The target is a DUF1844 domain-containing protein from Microvirga.

Target sequence: MTDSAALCANETSEELQGQPEPSGLPLTPQALIDVLIDIDLAYERKCKELSKSNLGATLQYHLLEKLRVQHSEQREPFAQRLIALQDELKAKGDS

Starting minibinder: MERIAARMVREFKRENAGKSEELLDEFERIMRNAARRMPHASPRMALSRFGEIIEFFGRRLAN

The two are predicted to dock like this:
């Protein structure tokens, strides 16, 4: 009944449940890259915790898949921002 | 992880010698910072993140 892995997956996003300020998107390459790294580190930690759980293999695989999808969705806006910033900086940099 | 980043930085600067020093300095700073933030990351994940940084700066240095 109680599923630590399932609860951990949901409650990890609760740690970030305070909505990131809509204007909180990082404006520099370093800030964006730092956020992307933090997202990746959190994802890897969640996967390690899930892999150590004593859930059955089928359920564990399913939950890992959900974590992968959530990770991809969490990364997407920052990755797109990095690409957009790249174009902005290239245009400004001239040569 | 920092040793790997330092090697990648050295190689990238060599390949892009003569290009913007500002961009190369920023690249180095960001690579070293990334390595410090990932002391316990799996090698696969760390190398992917280094590759992403290399790609970002490689495109900015391309004409």
């Amino acid at each position: 009944m109680t599923d630590s892995a399932a609860l951990c997956a949901n409650e990890t996003s609760e740690e970030l449940q305070g909505q990131p300020e809509p204007s909180g998107l990082p404006l520099t390459p370093q800030a964006l890259i730092d956020v992307l790294i933090d997202i990746d580190l959190a994802y890897e930690r969640k996967c390690k915790e899930l892999s150590k759980s004593n859930l059955g293999a089928t359920l564990q695989y399913h939950l890992l898949e959900k974590l992968r999808v959530q990770h991809s969705e969490q990364r997407e806006p920052f990755a797109q921002r990095l690409i957009a910033l790249q174009d902005e900086l290239k245009a400004k940099g001239d040569s | 992880m920092e040793r790997i980043a330092a090697r990648m930085v050295r190689e990238f600067k060599r390949e892009n010698a003569g290009k913007s020093e500002e961009l190369l300095d920023e690249f180095e700073r960001i690579m070293r910072n990334a390595a410090r933030r990932m002391p316990h990351a799996s090698p696969r994940m760390a190398l992917s993140r280094f590759g992403e940084i290399i790609e970002f700066f490689g495109r900015r240095l391309a004409n």

All structures and effects on binding described here are computed, not measured.

## Round 1: positions 52 and 55

In the binder's third helix, glutamate 52 goes to tryptophan and glutamate 55 to aspartate. Glu52 forms a salt bridge with the target's Arg75, while Glu55 only grazes its Gln86.

The pair is expected to hurt binding, so the starting design remains the current lead. Trp52 rests against the target's Leu36, Asp55 makes no lasting contact, and the binder's Arg59 loses its hydrogen bond to Gln86. The new hydrophobic contact probably cannot repay the lost polar ones.

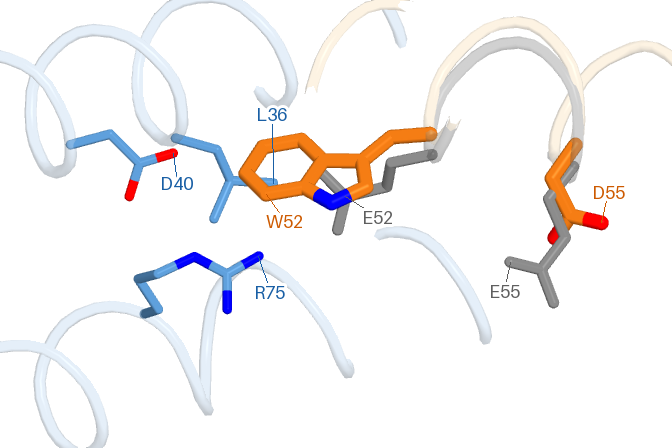
Glutamate 52 to tryptophan and glutamate 55 to aspartate near the target's Leu36, Asp40 and Arg75, with old side chains gray, new ones orange and target residues blue. Throughout, dashed lines are the polar contacts of just the one model drawn; some don't hold up in repeat predictions, and the text doesn't count them.

## Round 2: positions 34, 55 and 62

The mutations are alanine 34 to arginine, glutamate 55 to lysine and alanine 62 to glycine. Ala34, in the second helix, brushes the target's Ile37, and Glu55 its Gln86. Ala62, in the tail, makes a backbone hydrogen bond to the target's Lys90.

This set is expected to hurt badly and is dropped. The variant cannot be placed reliably on the target, so no contacts are available to explain the loss.

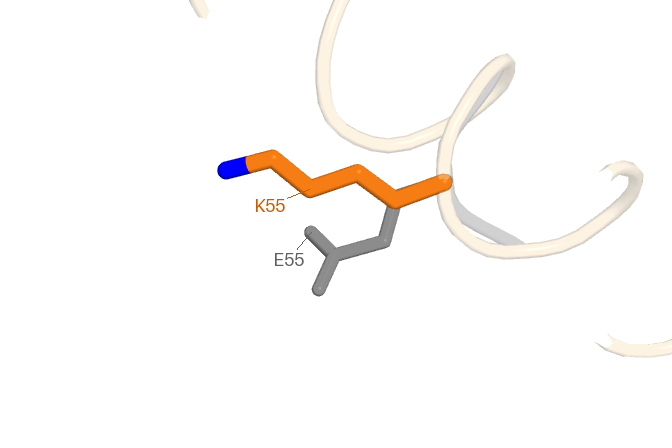
Glutamate 55 to lysine, overlaid on the earlier design's pose, with no target residue close enough to draw.

## Round 3: position 49

In the third helix, arginine 49 goes to methionine. Arg49 forms a salt bridge with the target's Asp40 but also lies near its positively charged Arg75.

The mutation is expected to help greatly, and the variant becomes the current lead. Met49 settles against the target's Leu36 and Ile37. Removing the repulsion and covering this hydrophobic patch with a flexible, nonpolar chain apparently outweighs the salt bridge.

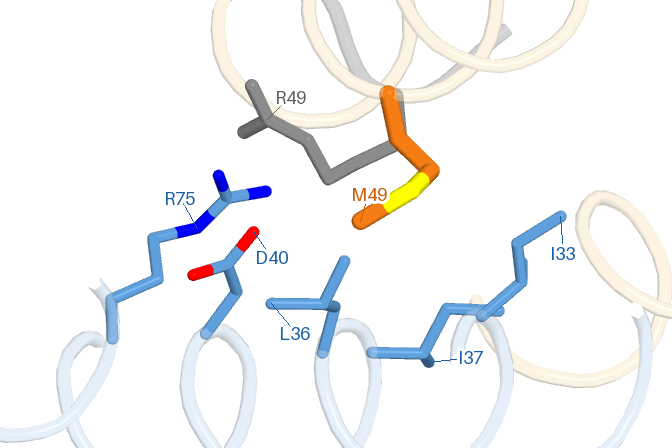
Arginine 49 to methionine among the target's Ile33, Leu36, Ile37, Asp40 and Arg75.

## Round 4: positions 33 and 39

Asparagine 33 goes to arginine and proline 39 to alanine. Asn33, in the second helix, hydrogen bonds to the target's Asp34, while Pro39, in the following loop, has no regular contact.

Together they are expected to help, and both are carried forward. Arg33 lies along Asp34 and forms a salt bridge with it, Ala39 stays clear, and the binder's Arg59 gains a backbone hydrogen bond to the target's Lys90. The charge pairing is the likeliest cause, though a change in the loop could contribute.

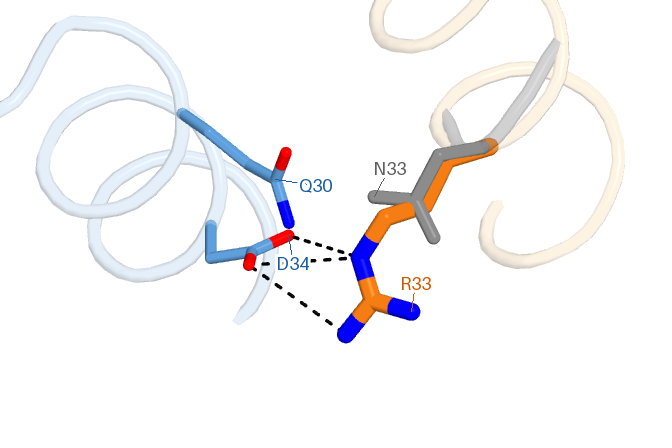
Asparagine 33 to arginine beside the target's Gln30 and Asp34.

## Round 5: positions 30 and 59

This round takes isoleucine 30 to phenylalanine and arginine 59 to lysine. Ile30, in the second helix, sits against the target's Pro29, Gln30 and Ile33. Arg59, late in the third, leans on the target's Gln86 and has the backbone bond to Lys90.

Predicted binding is essentially unchanged, and the current lead stays. Phe30 covers the same residues, and Lys59 keeps Gln86 but loses the backbone bond. The binder's Met49 also reaches the target's Ile33, so small gains and losses may cancel.

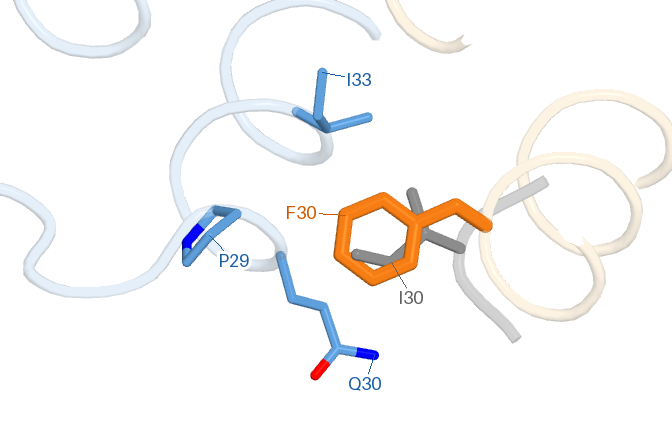
Isoleucine 30 to phenylalanine against the target's Pro29, Gln30 and Ile33.

## Round 6: positions 22, 34 and 45

Glutamate 22 goes to glutamine, alanine 34 to methionine and methionine 45 to valine. Glu22, in the second helix, has no regular partner, and Ala34 skims the target's Ile37. Met45, in the third, lies across the target's Asp40, Tyr43 and Glu44.

The combination is expected to hurt severely and is discarded. Gln22 stays unengaged, and Val45 falls short of Tyr43. Met34 presses on Ile37 while the binder's Met49 loses it, and the backbone bond to Lys90 disappears. The larger residue 34 may be displacing a more useful contact.

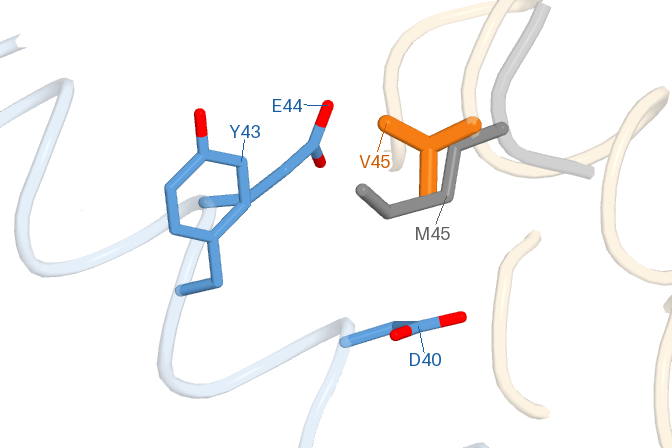
Methionine 45 to valine near the target's Asp40, Tyr43 and Glu44.

## Round 7: positions 22, 41 and 49

Glutamate 22 again goes to glutamine, with alanine 41 to arginine and methionine 49 to phenylalanine. Glu22 is unpaired, the loop residue Ala41 lightly touches the target's Leu41 and Glu44, and Met49 covers its Leu36 and Ile37.

These mutations are expected to hurt considerably, and none is kept. Gln22 finds no partner, Arg41 leans on Leu41 and Glu44, and Phe49 extends to the target's Ile33 and Asp40. The binder's Ser42 loses a hydrogen bond to Glu44, suggesting that the added bulk disturbs the fit.

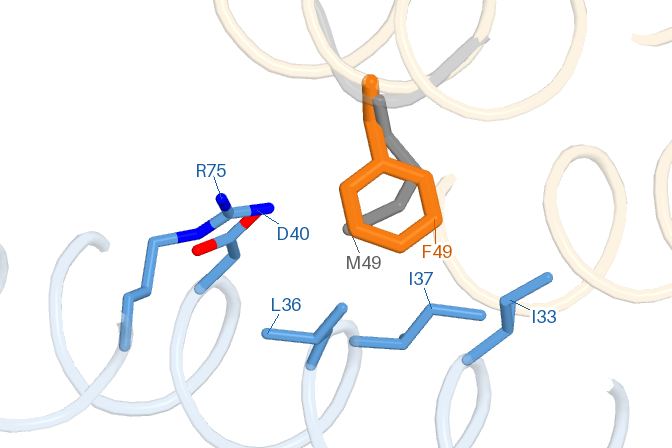
Methionine 49 to phenylalanine among the target's Ile33, Leu36, Ile37, Asp40 and Arg75, with the old binder overlaid on the new pose.

## Round 8: positions 49 and 52

The mutations are methionine 49 to phenylalanine and glutamate 52 to phenylalanine. Met49 rests on the target's Leu36 and Ile37, and Glu52 pairs with its Arg75.

The change is expected to hurt a great deal, so the current lead stands. Phe49 spreads as before, and Phe52 meets the target's Leu36 and Leu82, but the salt bridge is gone. The binder's Met38 loses the target's Ile37, Met45 loses Tyr43, and Arg59 loses its bond to Lys90. The rigid rings may wedge the surfaces apart.

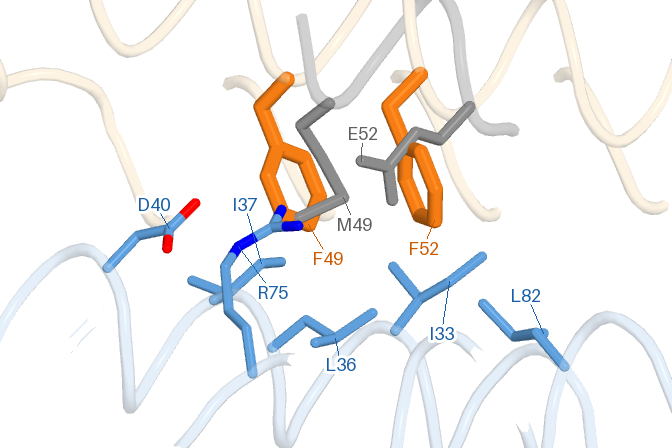
Methionine 49 and glutamate 52, each to phenylalanine, near the target's Ile33, Leu36, Ile37, Asp40, Arg75 and Leu82.

## Round 9: positions 53, 59 and 63

Isoleucine 53 goes to leucine, arginine 59 to aspartate and asparagine 63 to tryptophan. Ile53, in the third helix, contacts the target's Ile33, and Arg59 its Gln86 and Lys90. The terminal Asn63 just reaches Lys90.

The trio is expected to hurt heavily and is set aside. Leu53 keeps Ile33, Trp63 lies against Lys90, and Asp59 hydrogen bonds to Gln86 but gives up the backbone bond to Lys90. These modest shifts do not explain so large a loss.

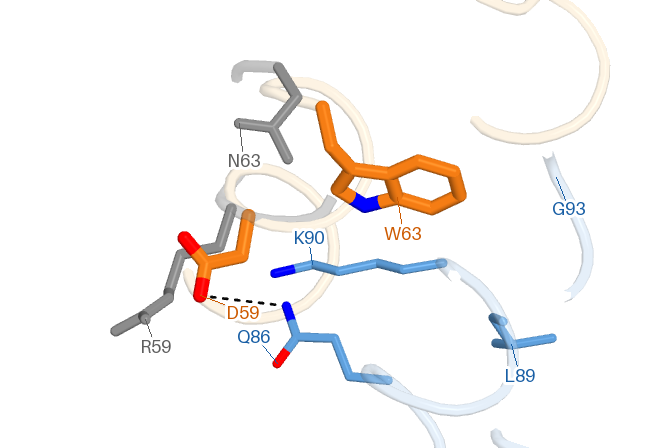
Arginine 59 to aspartate and asparagine 63 to tryptophan near the target's Gln86, Leu89, Lys90 and Gly93, with the old binder overlaid on the new pose.

## Round 10: positions 41 and 63

Here alanine 41 goes to aspartate and asparagine 63 to leucine. Ala41 grazes the target's Leu41 and Glu44, and Asn63 its Lys90.

Both are dropped, as the pair is expected to hurt sharply. Asp41 touches Leu41 but brings a negative charge close to Glu44, and Leu63 makes no lasting contact. Hydrogen bonds from the binder's Ser42 to Glu44 and Arg59 to Lys90 are lost. Repulsion probably adds to the cost of enlarging residue 41.

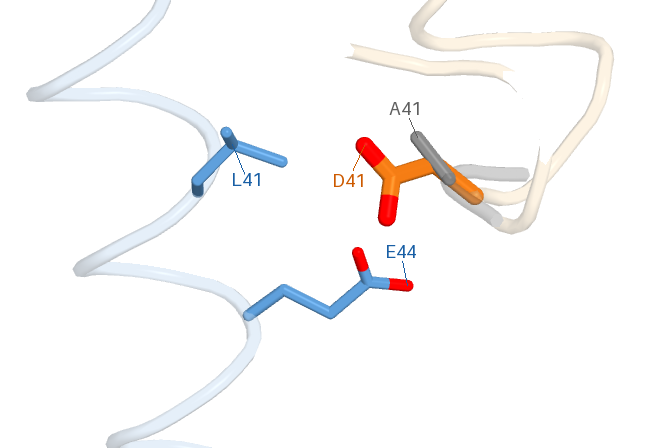
Alanine 41 to aspartate beside the target's Leu41 and Glu44.

## Round 11: positions 30 and 41

Isoleucine 30 goes to leucine and alanine 41 to glutamine. Ile30 covers the target's Pro29, Gln30 and Ile33, while Ala41 is at the edge of its Leu41 and Glu44.

This too is expected to hurt greatly and is not kept. Leu30 loses Ile33, and Gln41 presses against Leu41 and Glu44. Positive, negative and neutral replacements for Ala41 have now all accompanied large losses, which suggests limited room, although none was tested alone.

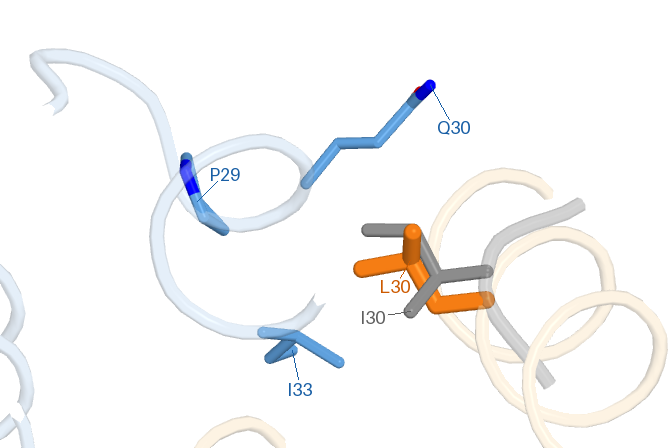
Isoleucine 30 to leucine near the target's Pro29, Gln30 and Ile33.

## Round 12: positions 23, 33 and 37

Along the second helix, leucine 23 goes to tyrosine, arginine 33 to lysine and arginine 37 to methionine. Leu23 touches the target's Ser95, and Arg33 pairs with its Asp34. Arg37 forms salt bridges with the target's Asp34 and Asp38, hydrogen bonds to the Asp34 backbone and rests on Ile37.

The set is expected to hurt badly, leaving the current lead in place. Tyr23 disengages and Lys33 keeps its salt bridge. Met37 still touches Asp34 and Ile37, but its inability to pair with the aspartates is probably the main cost. Elsewhere, the binder's Glu55 gains a backbone bond to the target's Gln86, while Met45, Arg59 and Arg60 lose packing.

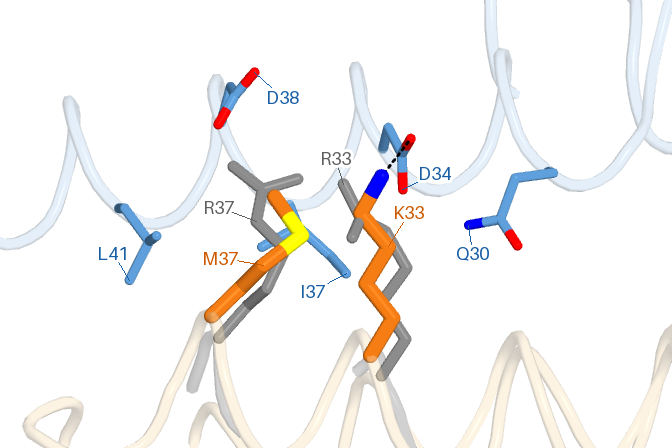
Arginine 37 to methionine and arginine 33 to lysine near the target's Gln30, Asp34, Ile37, Asp38 and Leu41.

## Round 13: positions 22, 58 and 59

The mutations are glutamate 22 to arginine, glycine 58 to arginine and arginine 59 to glutamine. Glu22 and the third helix's Gly58 have no regular partners, while Arg59 contacts the target's Gln86 and Lys90.

The combination is expected to help and becomes the current lead. Arg22 forms a salt bridge with Asp94 in the target's tail, Arg58 stays unengaged, and Gln59 keeps the arginine's contacts. The binder's Phe56 loses a backbone bond to Gln86. The salt bridge is a plausible source of the gain, as is replacing glycine with a residue that favors helices.

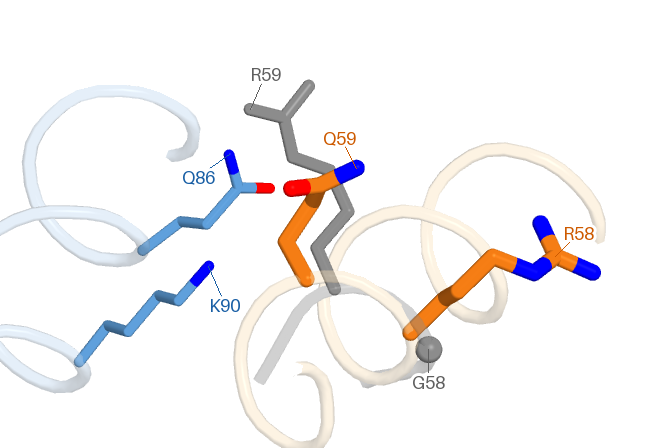
Arginine 59 to glutamine and glycine 58 to arginine near the target's Gln86 and Lys90.

## Round 14: position 38

Methionine 38 goes to isoleucine. Met38, at the end of the second helix, rests on the target's Ile37.

The mutation is expected to make little difference and is not adopted. Ile38 keeps that contact, while the binder's Met45 trades the target's Tyr43 for Leu41. Either hydrophobic side chain seems adequate.

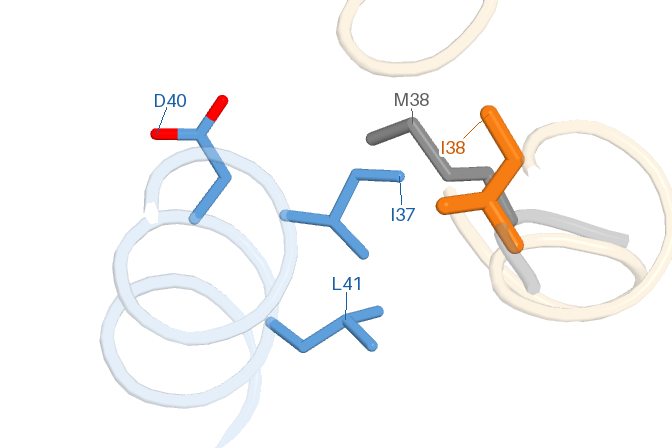
Methionine 38 to isoleucine near the target's Ile37, Asp40 and Leu41.

## Round 15: position 40

In the loop, histidine 40 goes to arginine. His40 only brushes the target's Lys48.

Predicted binding holds level, and histidine stays. Arg40 is just as peripheral, probably too loosely engaged for its charge to matter.

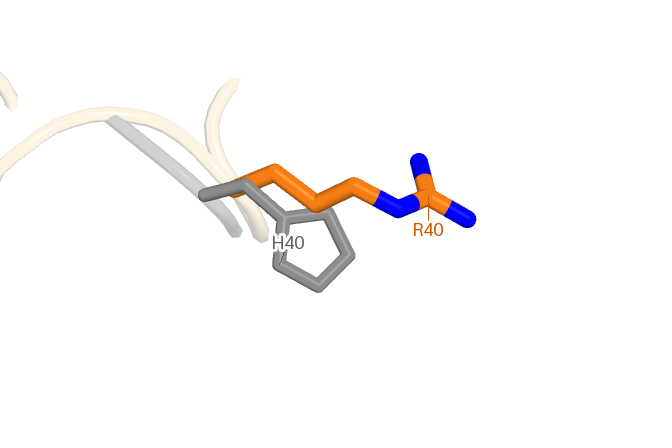
Histidine 40 to arginine, with no target residue close enough to draw.

## Round 16: position 26

Glutamate 26 goes to methionine. Glu26, in the second helix, skims the target's Pro29.

This is expected to hurt, so glutamate is retained. Met26 makes no lasting contact, and the binder's Phe56 regains its backbone bond to the target's Gln86. The contacts leave the loss unexplained, though an acidic residue may suit this position better than an unpartnered hydrophobic one.

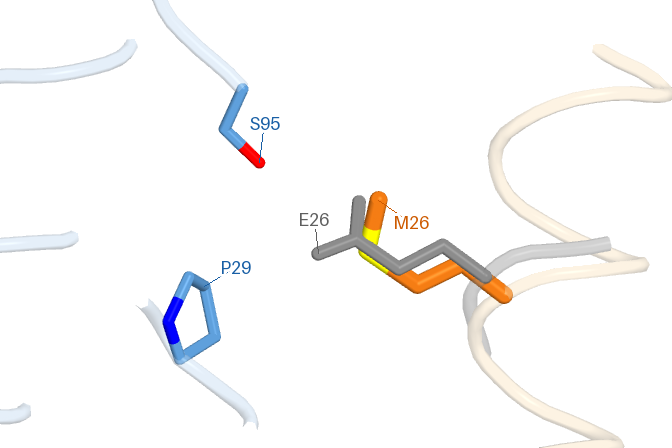
Glutamate 26 to methionine near the target's Pro29 and Ser95.

## Round 17: positions 37 and 45

Arginine 37 goes to lysine and methionine 45 to valine. Arg37 engages the target's Asp34, Ile37 and Asp38, and Met45 its Asp40, Tyr43 and Glu44.

The expected effect is neutral, and the current lead stays. Lys37 reproduces the arginine's interactions, the binder's Arg33 closes in on Asp34, and Val45 merely grazes Asp40 and Glu44. Valine is tolerated here, so it is unlikely to explain round 6 alone.

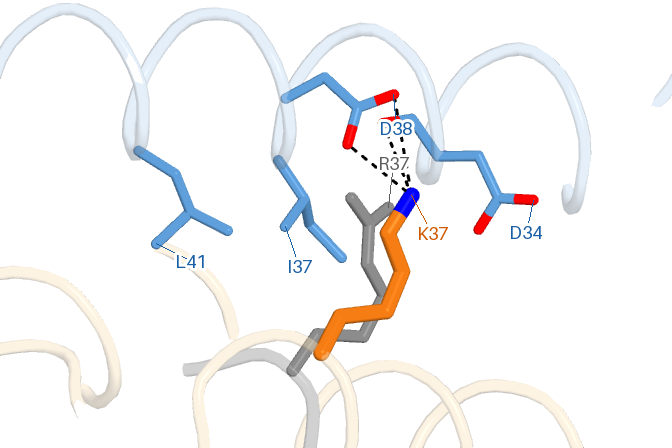
Arginine 37 to lysine among the target's Asp34, Ile37, Asp38 and Leu41.

## Round 18: positions 37 and 55

Arginine 37 again goes to lysine, now with glutamate 55 to alanine. Arg37 bridges the target's Asp34 and Asp38, while Glu55 lightly touches its Gln86.

No real change in binding is expected, and neither mutation is kept. Lys37 preserves the salt bridges, and Ala55 remains marginal. The binder's Arg33 again lies against Asp34, and Met45 loses the target's Tyr43. Position 37 appears to need positive charge more than arginine itself.

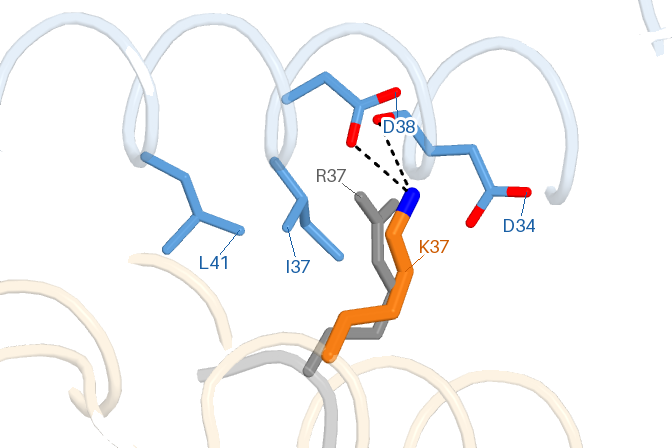
Arginine 37 to lysine beside the target's Asp34, Ile37, Asp38 and Leu41.

## What the predictions favor

The best design is the lead from round 13, predicted to bind far better than the start, with a confidently modelled interface. It carries Arg22, Arg33, Ala39, Met49, Arg58 and Gln59.

Final sequence: MERIAARMVREFKRENAGKSERLLDEFERIMRRAARRMAHASPRMALSMFGEIIEFFRQRLAN

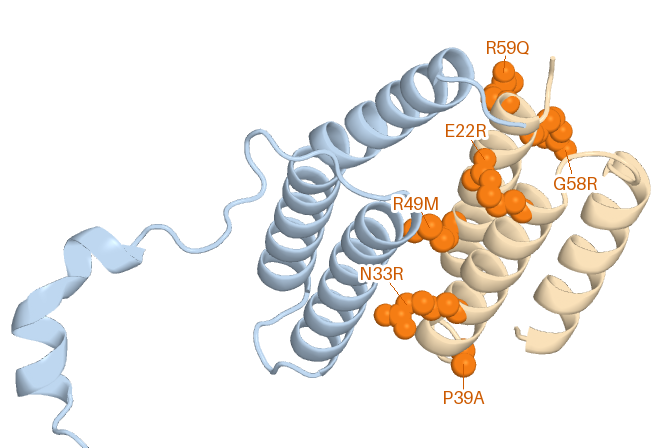
The final complex, with the target pale blue, the binder pale orange and side chains that differ from the start as orange spheres.

The predictions favor hydrophobic cover for the target's Pro29, Ile33, Leu36 and Ile37, supplied by the binder's Ile30, Met38, Met49 and Ile53. The binder's Phe56 extends this to the target's Leu82 and Leu85. Methionine in place of arginine at 49 is the clearest single gain.

Around this patch, they favor complementary charges: positive side chains at binder positions 33 and 37 for the target's Asp34 and Asp38, arginines at 22 and 60 for its Asp94, and glutamate at 52 for its Arg75. Hydrogen bonds from the binder's Ser42 to the target's Glu44, and from Gln59 to Lys90, secure the ends.

They disfavor positive charge near the target's Arg75, negative charge near its Glu44, and methionine at binder position 26. Judging from combined mutations only, it also seems best to avoid enlarging the binder's Ala34 or Ala41, placing aromatic rings at 49 or 52, or removing the charge at 37.